Reshaping a minibinder against a bacterial DUF2255 protein

The target, a DUF2255 family protein: MSRIRTILALSVIALSMSACSRPFVFFPGGQLAGEVAPPPADWSFTDEISTIQIETNPADPYSVNIWVLELEGALYLHAGANRAAWVEHLEADPRLRIKVDETIYELVSARVTDADEFARFAEKYEEKYGGRPRNENIAEIYLLRLTNR

The starting binder, 81 residues long: MAEKRLRELFQELMRDVFSGKNPKEARKKFLKKAEPYLKGADKEIKKLSEEAKEEAKKYGGDPEIVEFYEDLILKEIKKLQ

Structure prediction before any mutation:
């Protein structure tokens, strides 16, 4: 058992090294590991956190790294105009889990369609990340507000 | 030569950002190290960004972060003209 796992791990490392450069950290995960806790009353501590993990598609869990933004008591996820797999998952089932540091929170998503809400998101996004979202056309973008279940 | 080094630095930037390091500090570190290689590198940056977006889509990552940094770096290259 351990030799098989070692060979697979060495094969992945060797392939990465032999590809001229190491691959990007875009590997999706499955079910997130960690202790589940109730959502806090105040998400402002996430102002100091950029990348979190989210888990969508509960029947066959799928997880990715993504930037988070707190705005007016809620968390937001943003895919720009990219219809990513996690966006499609949330359209089918809006429930998700997020992992912030070592803690998992169970939340629900809703797509933002209000241009004024996007404008406030974009202003704080620029403040936090140092630039505005590439696409500001509310009809083309996927901005998701996360709330308690 | 310059393209190889720029690829290495761009990949370091992506690893830093996706591992949760402060995005502004990661950006500053990248621009400081990459500055000798950025003049005239707009085509190479677009190529690196397209490759990263394709990997993000393939593995379920978020291509929006890649697009964000592509725009930022291209603006910096324009300043060096």
């Amino acid at each position: 058992m351990s030799r098989i796992r070692t060979i697979l791990a060495l094969s992945v490392i060797a392939l990465s090294m032999s590809a001229c450069s190491r691959p990007f950290v875009f590997f999706p995960g499955g079910q997130l590991a960690g202790e589940v806790a109730p959502p806090p009353a105040d998400w402002s501590f996430t102002d100091e956190i950029s990348t979190i993990q989210i888990e969508t598609n509960p029947a066959d869990p799928y997880s990715v790294n993504i930037w988070v933004l707190e705005l007016e008591g809620a968390l937001y996820l943003h895919a720009g105009a990219n219809r990513a797999a996690w966006v499609e998952h949330l359209e089918a089932d809006p429930r998700l889990r997020i992992k912030v540091d070592e803690t998992i929170y169970e939340l629900v998503s809703a797509r933002v369609t209000d241009a004024d809400e996007f404008a406030r998101f974009a202003e704080k996004y620029e403040e936090k990340y140092g630039g505005r979202p590439r696409n500001e056309n509310i009809a083309e973008i996927y901005l998701l507000r996360l709330t308690n279940r | 030569m310059a393209e190889k080094r720029l690829r290495e630095l761009f990949q370091e930037l992506m690893r830093d950002v996706f591992s949760g390091k402060n995005p502004k500090e990661a950006r500053k570190k990248f621009l400081k190290k990459a500055e000798p290689y950025l003049k005239g590198a707009d085509k190479e940056i677009k190529k690196l960004s397209e490759e990263a977006k394709e990997e993000a889509k393939k593995y379920g990552g978020d291509p929006e972060i890649v697009e964000f940094y592509e725009d930022l770096i291209l603006k910096e290259i324009k300043k060096l003209q």

The binder's four helices meet a site that includes the target's greasy V25, F26 and F27 loop, its aromatic W67, Y125 and Y129, and its positively charged R134. Every structure and outcome here comes from prediction, with nothing measured. Each round mutates the binder and compares it with the reference, the best design so far.

Round 1. Problem: Binder I65 lies against target W67, so what does I to H at position 65 do? Solution: The prediction comes out level, and the reference stays. Histidine keeps W67 and adds target I66, suggesting that this spot tolerates some polarity.

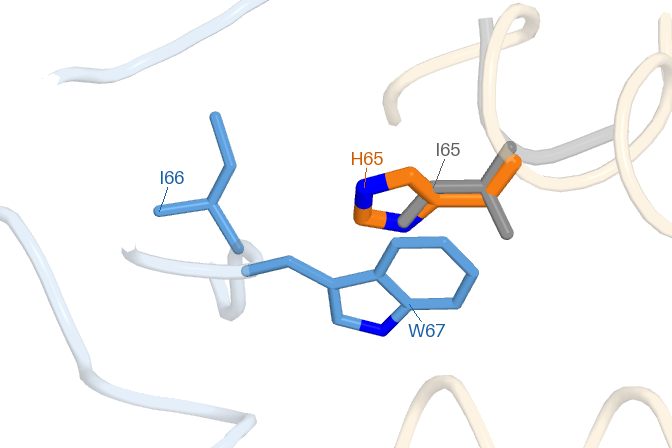
I to H at position 65 beside target I66 and W67, with the old side chain gray, the new one orange and target residues blue. Only one of the repeated predictions is pictured each time, with dashes for its possible hydrogen bonds; the discussion ignores those that don't recur across predictions.

Round 2. Problem: Binder P23 touches target S50, W67 and Y129, while K75 has no steady partner. What about P to A at position 23 with K to E at position 75? Solution: The pair draws even and is not kept. Alanine retains W67 and Y129 and hydrogen-bonds to S50 through its backbone, so a small residue seems sufficient. E75 stays unpartnered.

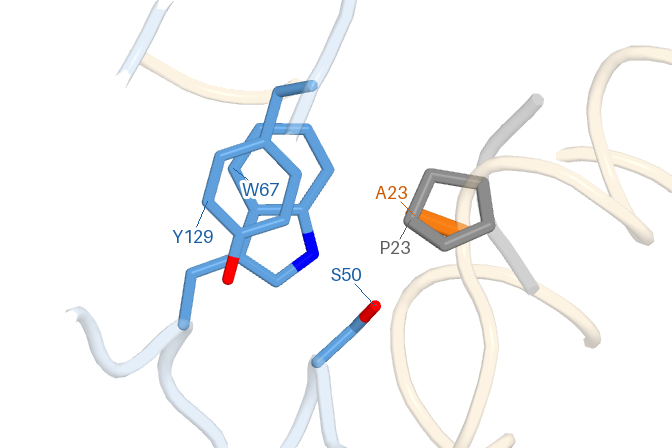
P to A at position 23, with target S50, W67 and Y129.

Round 3. Problem: Binder F68 nestles among target W67, Y125, Y129 and G131. How does F to Y at position 68 fare? Solution: It comes out behind in the prediction. The new hydroxyl bonds to the backbone of Y129 and G131, but binder E70 loses its salt bridge to target R134. The pocket may prefer a wholly nonpolar ring.

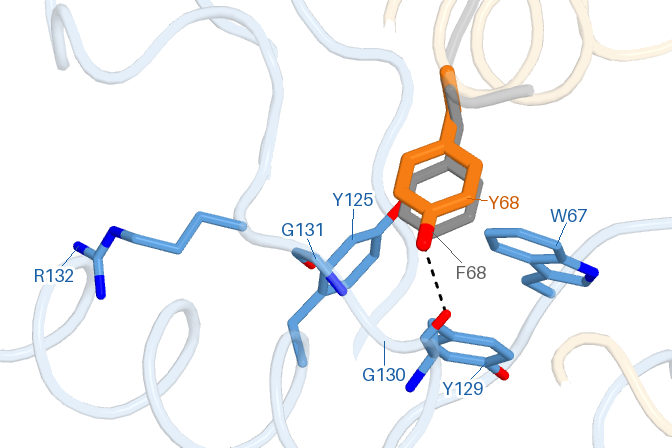
F to Y at position 68, with target W67, Y125, Y129 and G131.

Round 4. Problem: Binder G60 hydrogen-bonds through its backbone to target Y62, and F68 fills the aromatic pocket. What follows from G to I at position 60 plus F to S at position 68? Solution: The variant falls far behind, with no reliable placement on the target. Isoleucine could strain the loop and serine could leave the pocket empty, but their effects cannot be separated.

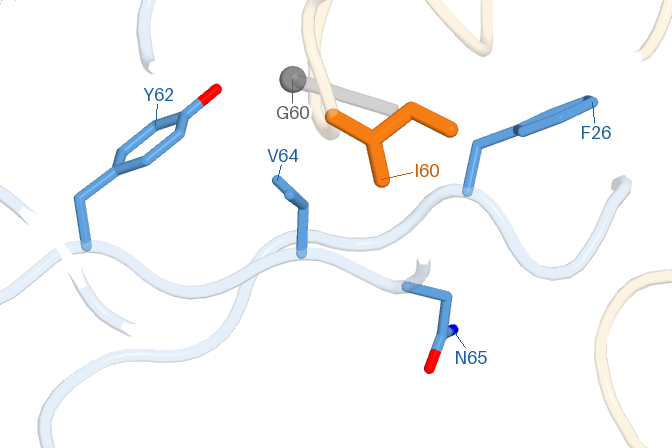
G to I at position 60, overlaid on the earlier pose, near target F26, Y62, V64 and N65.

Round 5. Problem: Binder E67 forms a salt bridge with target R134. What does E to K at position 67 bring? Solution: This mutation comes out far behind, and the model cannot settle on a complex. Repulsion between lysine and arginine is the likely cause.

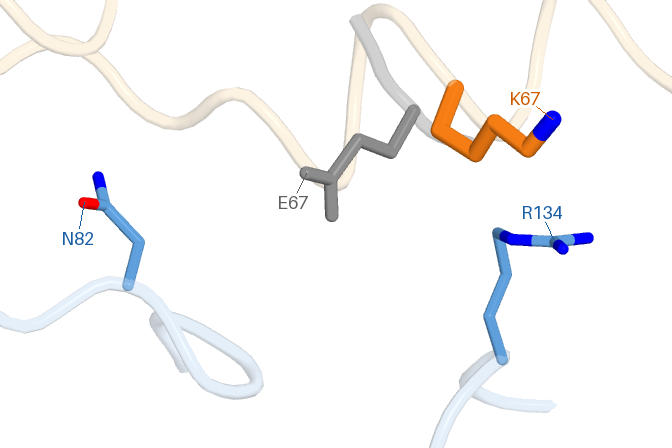
E to K at position 67, with target N82 and R134.

Round 6. Problem: Binder Y69 rests on target W67, so how does Y to A at position 69 compare? Solution: The prediction puts it behind. Alanine has no steady target contact, and binder V66 loses target F26. Some bulk here probably helps support the interface.

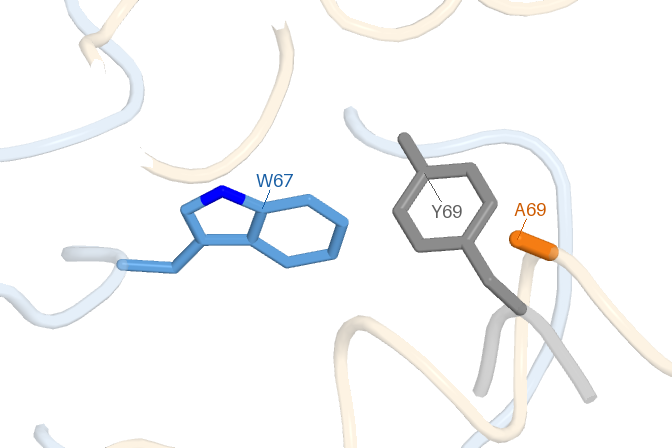
Y to A at position 69, beside target W67.

Round 7. Problem: Binder P63 touches target N82, and F68 occupies its pocket. What happens with P to S at position 63 and F to N at position 68? Solution: The pair comes out behind, its position on the target uncertain. A small polar asparagine seems ill suited to aromatic surroundings, though losing proline's rigidity may also matter.

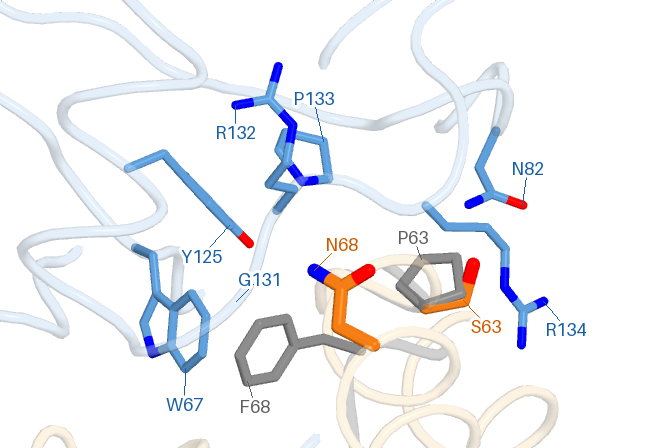
P to S at position 63 and F to N at position 68, overlaid on the earlier pose, with target W67, N82 and Y125.

Round 8. Problem: Binder E55 leans on target F26, and F68 on the W67 pocket. What about E to R at position 55 with F to Y at position 68? Solution: Together they land far behind, without a dependable docking arrangement. Tyrosine alone cost less in round 3, which suggests that arginine adds harm of its own.

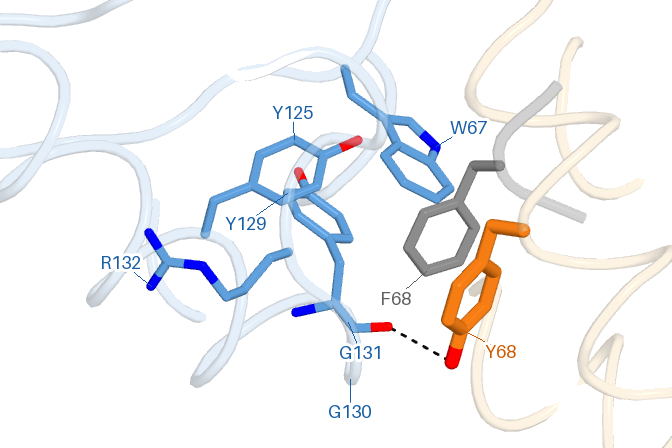
F to Y at position 68, among target W67, Y125, Y129 and G131.

Round 9. Problem: Binder K53 sits near the like charge of target R134, while E64 lies along target H78, A79 and G80. How do K to R at position 53 and E to D at position 64 fare? Solution: They come out behind, and the modelled placement is unreliable. Both preserve charge, so side-chain length or shape may matter, but neither can be singled out.

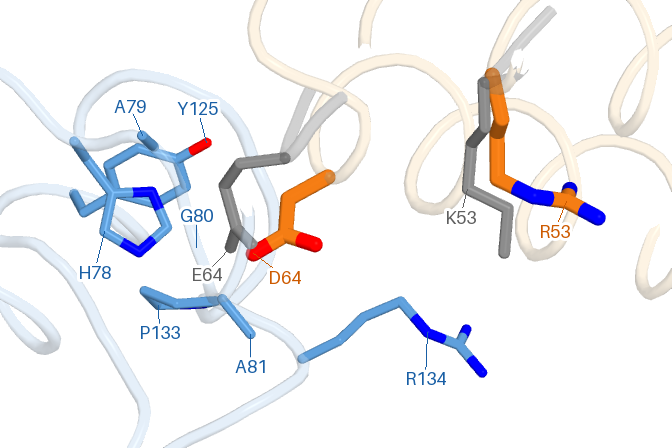
K to R at position 53 and E to D at position 64, with target H78, A79, G80 and R134.

Round 10. Problem: Binder Q11 has no steady target contact, so what does Q to E at position 11 do? Solution: It comes out ahead in the prediction and becomes the reference. Glutamate hydrogen-bonds to target S21 and the binder shifts. Binder R15 now bonds to the backbone of target R22, and binder K53 no longer crowds target R134. The gain may come from this wider resettling.

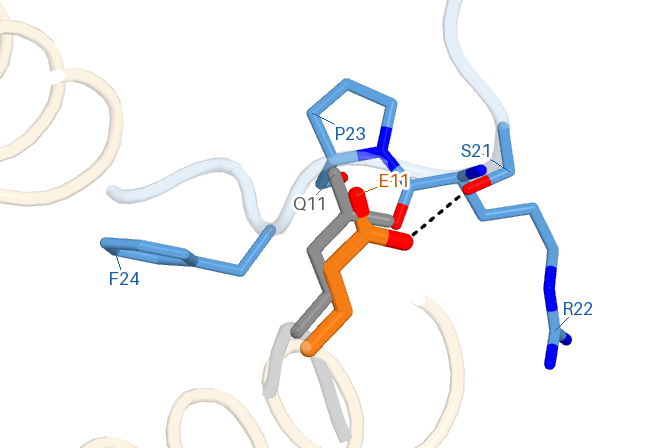
Q to E at position 11, with target S21, R22, P23 and F24.

Round 11. Problem: Binder E8 lacks a steady partner, and F68 still meets target W67, Y125, Y129 and G131. What comes of E to Q at position 8 with F to M at position 68? Solution: The variant finishes behind. Q8 remains unpartnered, methionine misses Y125, and the binder moves. A flexible chain may fill the pocket less well than a flat ring, though the mutation is not isolated.

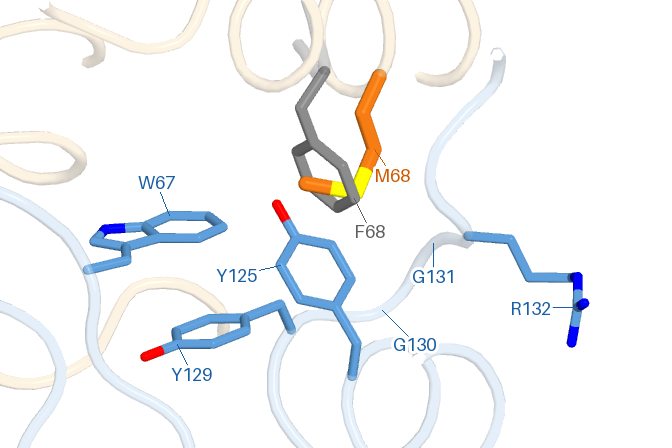
F to M at position 68, with target W67, Y125, Y129 and G131.

Round 12. Problem: With binder F68 seated among those same target residues, how does F to H at position 68 compare? Solution: It comes out far behind. Histidine bonds to the backbone of target Y129 but loses Y125, and salt bridges regained elsewhere do not rescue it. As with tyrosine, a hydrogen bond appears a poor trade for phenylalanine's nonpolar fit.

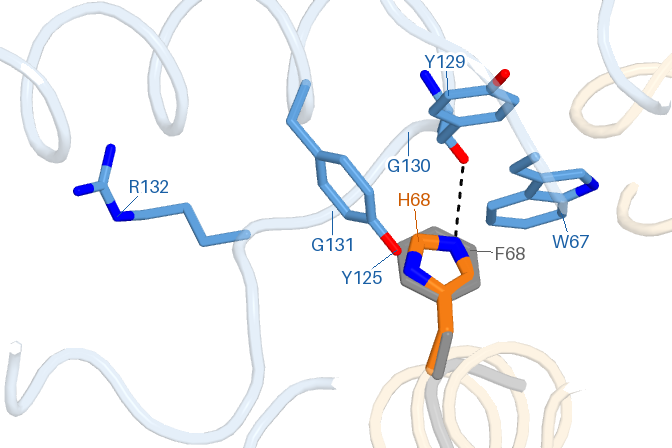
F to H at position 68, with target W67, Y125, Y129 and G131.

Round 13. Problem: Binder E67 now engages target N82 and R134, and F68 holds the pocket. What about E to D at position 67 alongside F to H at position 68? Solution: The prediction places them far behind. Aspartate keeps glutamate's contacts, while histidine again misses target Y125. Histidine alone caused a large drop, so little can be concluded about aspartate.

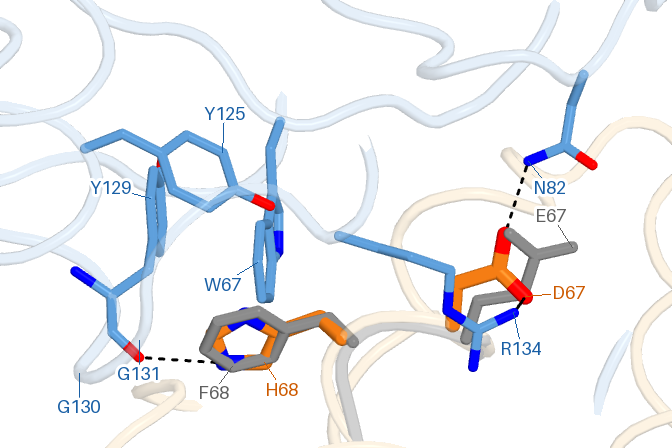
E to D at position 67 and F to H at position 68, with target W67, N82, Y125 and R134.

Round 14. Problem: Binder E55 currently touches target F24. What does E to V at position 55 change? Solution: It comes out behind. The binder shifts, valine meets target F26 and F27, and binder M14 and A52 lose target F24. Valine's greasy new contacts look reasonable and do not explain the result.

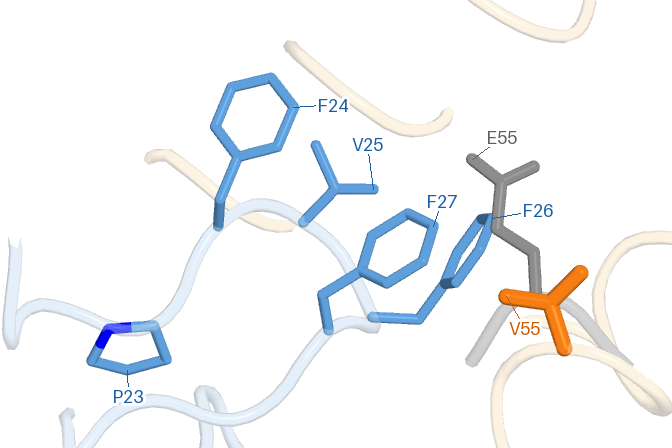
E to V at position 55, with target F24, F26 and F27.

Round 15. Problem: Binder G61 only grazes target V64 and N65, while Y69 rests on target W67. How do G to T at position 61 and Y to M at position 69 fare? Solution: The pair comes out ahead, and both mutations carry forward. In a shifted pose, threonine hydrogen-bonds to the backbone of target F26, touches target P28 and V64, and bonds through its own backbone to target Y62. Methionine just brushes W67. Threonine's mix of hydroxyl and methyl seems to suit this spot, but credit belongs to the pair.

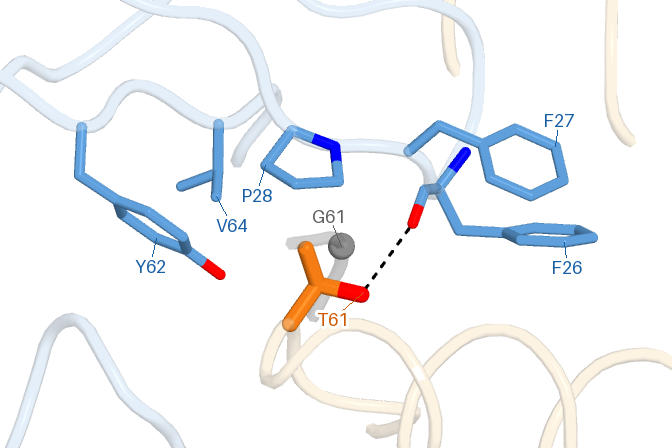
G to T at position 61, with the old binder overlaid on the new pose, near target F26, P28, Y62 and V64.

Round 16. Problem: Binder M14 skims target V25, and E67 bonds with target N82 and R134. What follows from M to L at position 14 plus E to A at position 67? Solution: This variant comes out ahead and becomes the reference. Leucine lightly touches target V25 and F26. Alanine still contacts R134 without the salt bridge, and binder E64 picks up a hydrogen bond to N82. An acid at 67 appears dispensable here, though either mutation could drive the gain.

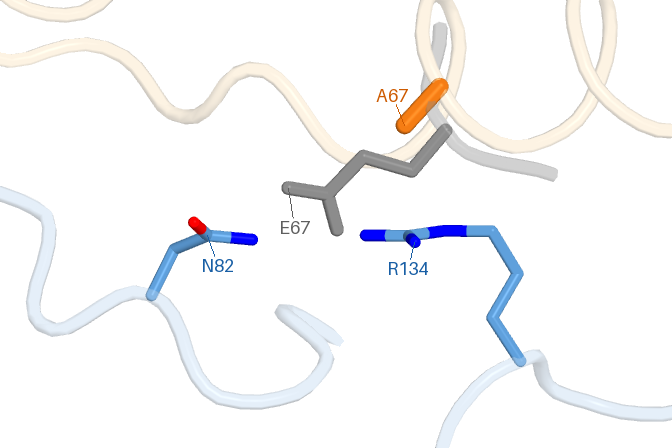
E to A at position 67, with target N82 and R134.

Round 17. Problem: Binder E11 now lies against target I7, and F18 against target V25 and F26. What about E to Q at position 11 with F to Y at position 18? Solution: The prediction is about level, so the reference stands. Glutamine touches target I4 and I7, and tyrosine keeps phenylalanine's partners. The charge at 11 may matter less in this pose.

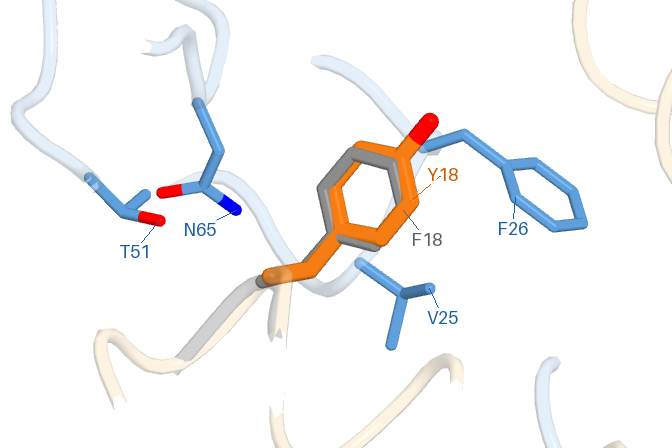
F to Y at position 18, with target V25, F26, T51 and N65.

Round 18. Problem: Binder A56 touches target F26, so what does A to E at position 56 do? Solution: It comes out even and is set aside. Glutamate keeps the contact, perhaps using its carbon stem while the charge points away.

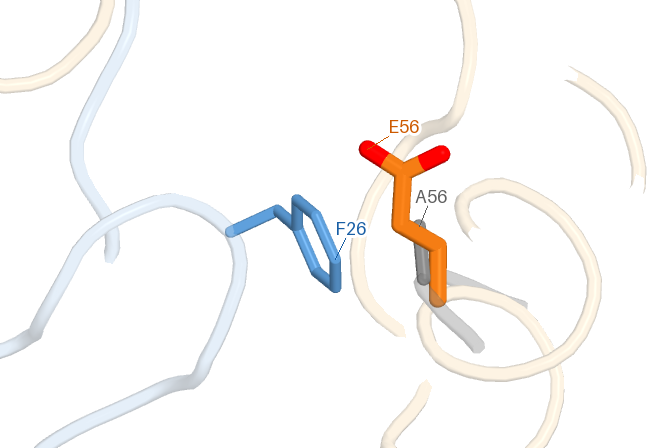
A to E at position 56, beside target F26.

Round 19. Problem: Binder P23 meets target S50, W67 and Y129, and A56 meets target F26. How do P to V at position 23 and A to I at position 56 compare? Solution: They come out far behind, with no trustworthy pose. Both side chains branch next to the backbone and may fit awkwardly where the unbranched replacements of rounds 2 and 18 were tolerated. Either could be responsible.

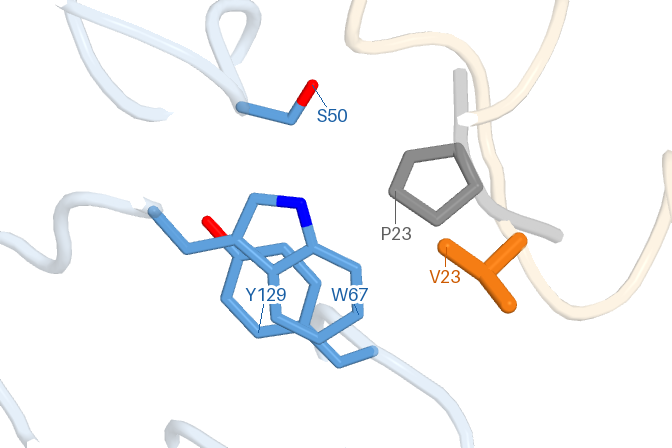
P to V at position 23, overlaid on the earlier pose, with target S50, W67 and Y129.

The best design is the one from round 16, which comes out far ahead of the start with a confidently predicted interface. It carries binder E11, L14, T61, A67 and M69.

Its sequence: MAEKRLRELFEELLRDVFSGKNPKEARKKFLKKAEPYLKGADKEIKKLSEEAKEEAKKYGTDPEIVAFMEDLILKEIKKLQ

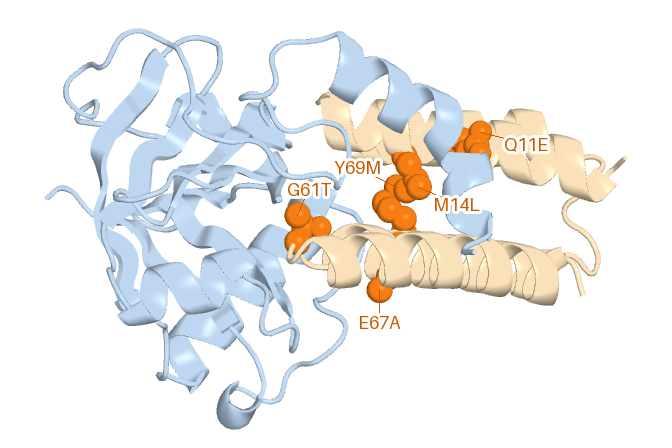
The whole final complex, with the target pale blue, the binder pale orange and side chains that differ from the start as orange spheres.

So what does this target want? Above all, the predictions favor phenylalanine at binder position 68, against target W67, Y125, Y129 and G131. Every variant replacing it comes out behind, even when it adds hydrogen bonds. Around target W67, they favor proline or alanine at binder 23, isoleucine or histidine at 65, and more bulk than alanine at 69.

Target V25 and F26 suit an aromatic residue at binder 18, with alanine or glutamate at 56 and glutamate at 55 also meeting F26. In the binder's loop, the favored arrangement has G60 and T61 hydrogen-bonding to the target, followed by P63 and E64 beside target N82. Glutamate at binder 11 helps in the early pose and seems less important later.

Near target R134, the predictions accept glutamate or alanine at binder 67 and strongly disfavor lysine. They also argue against valine or arginine at 55, and against combining valine at 23 with isoleucine at 56.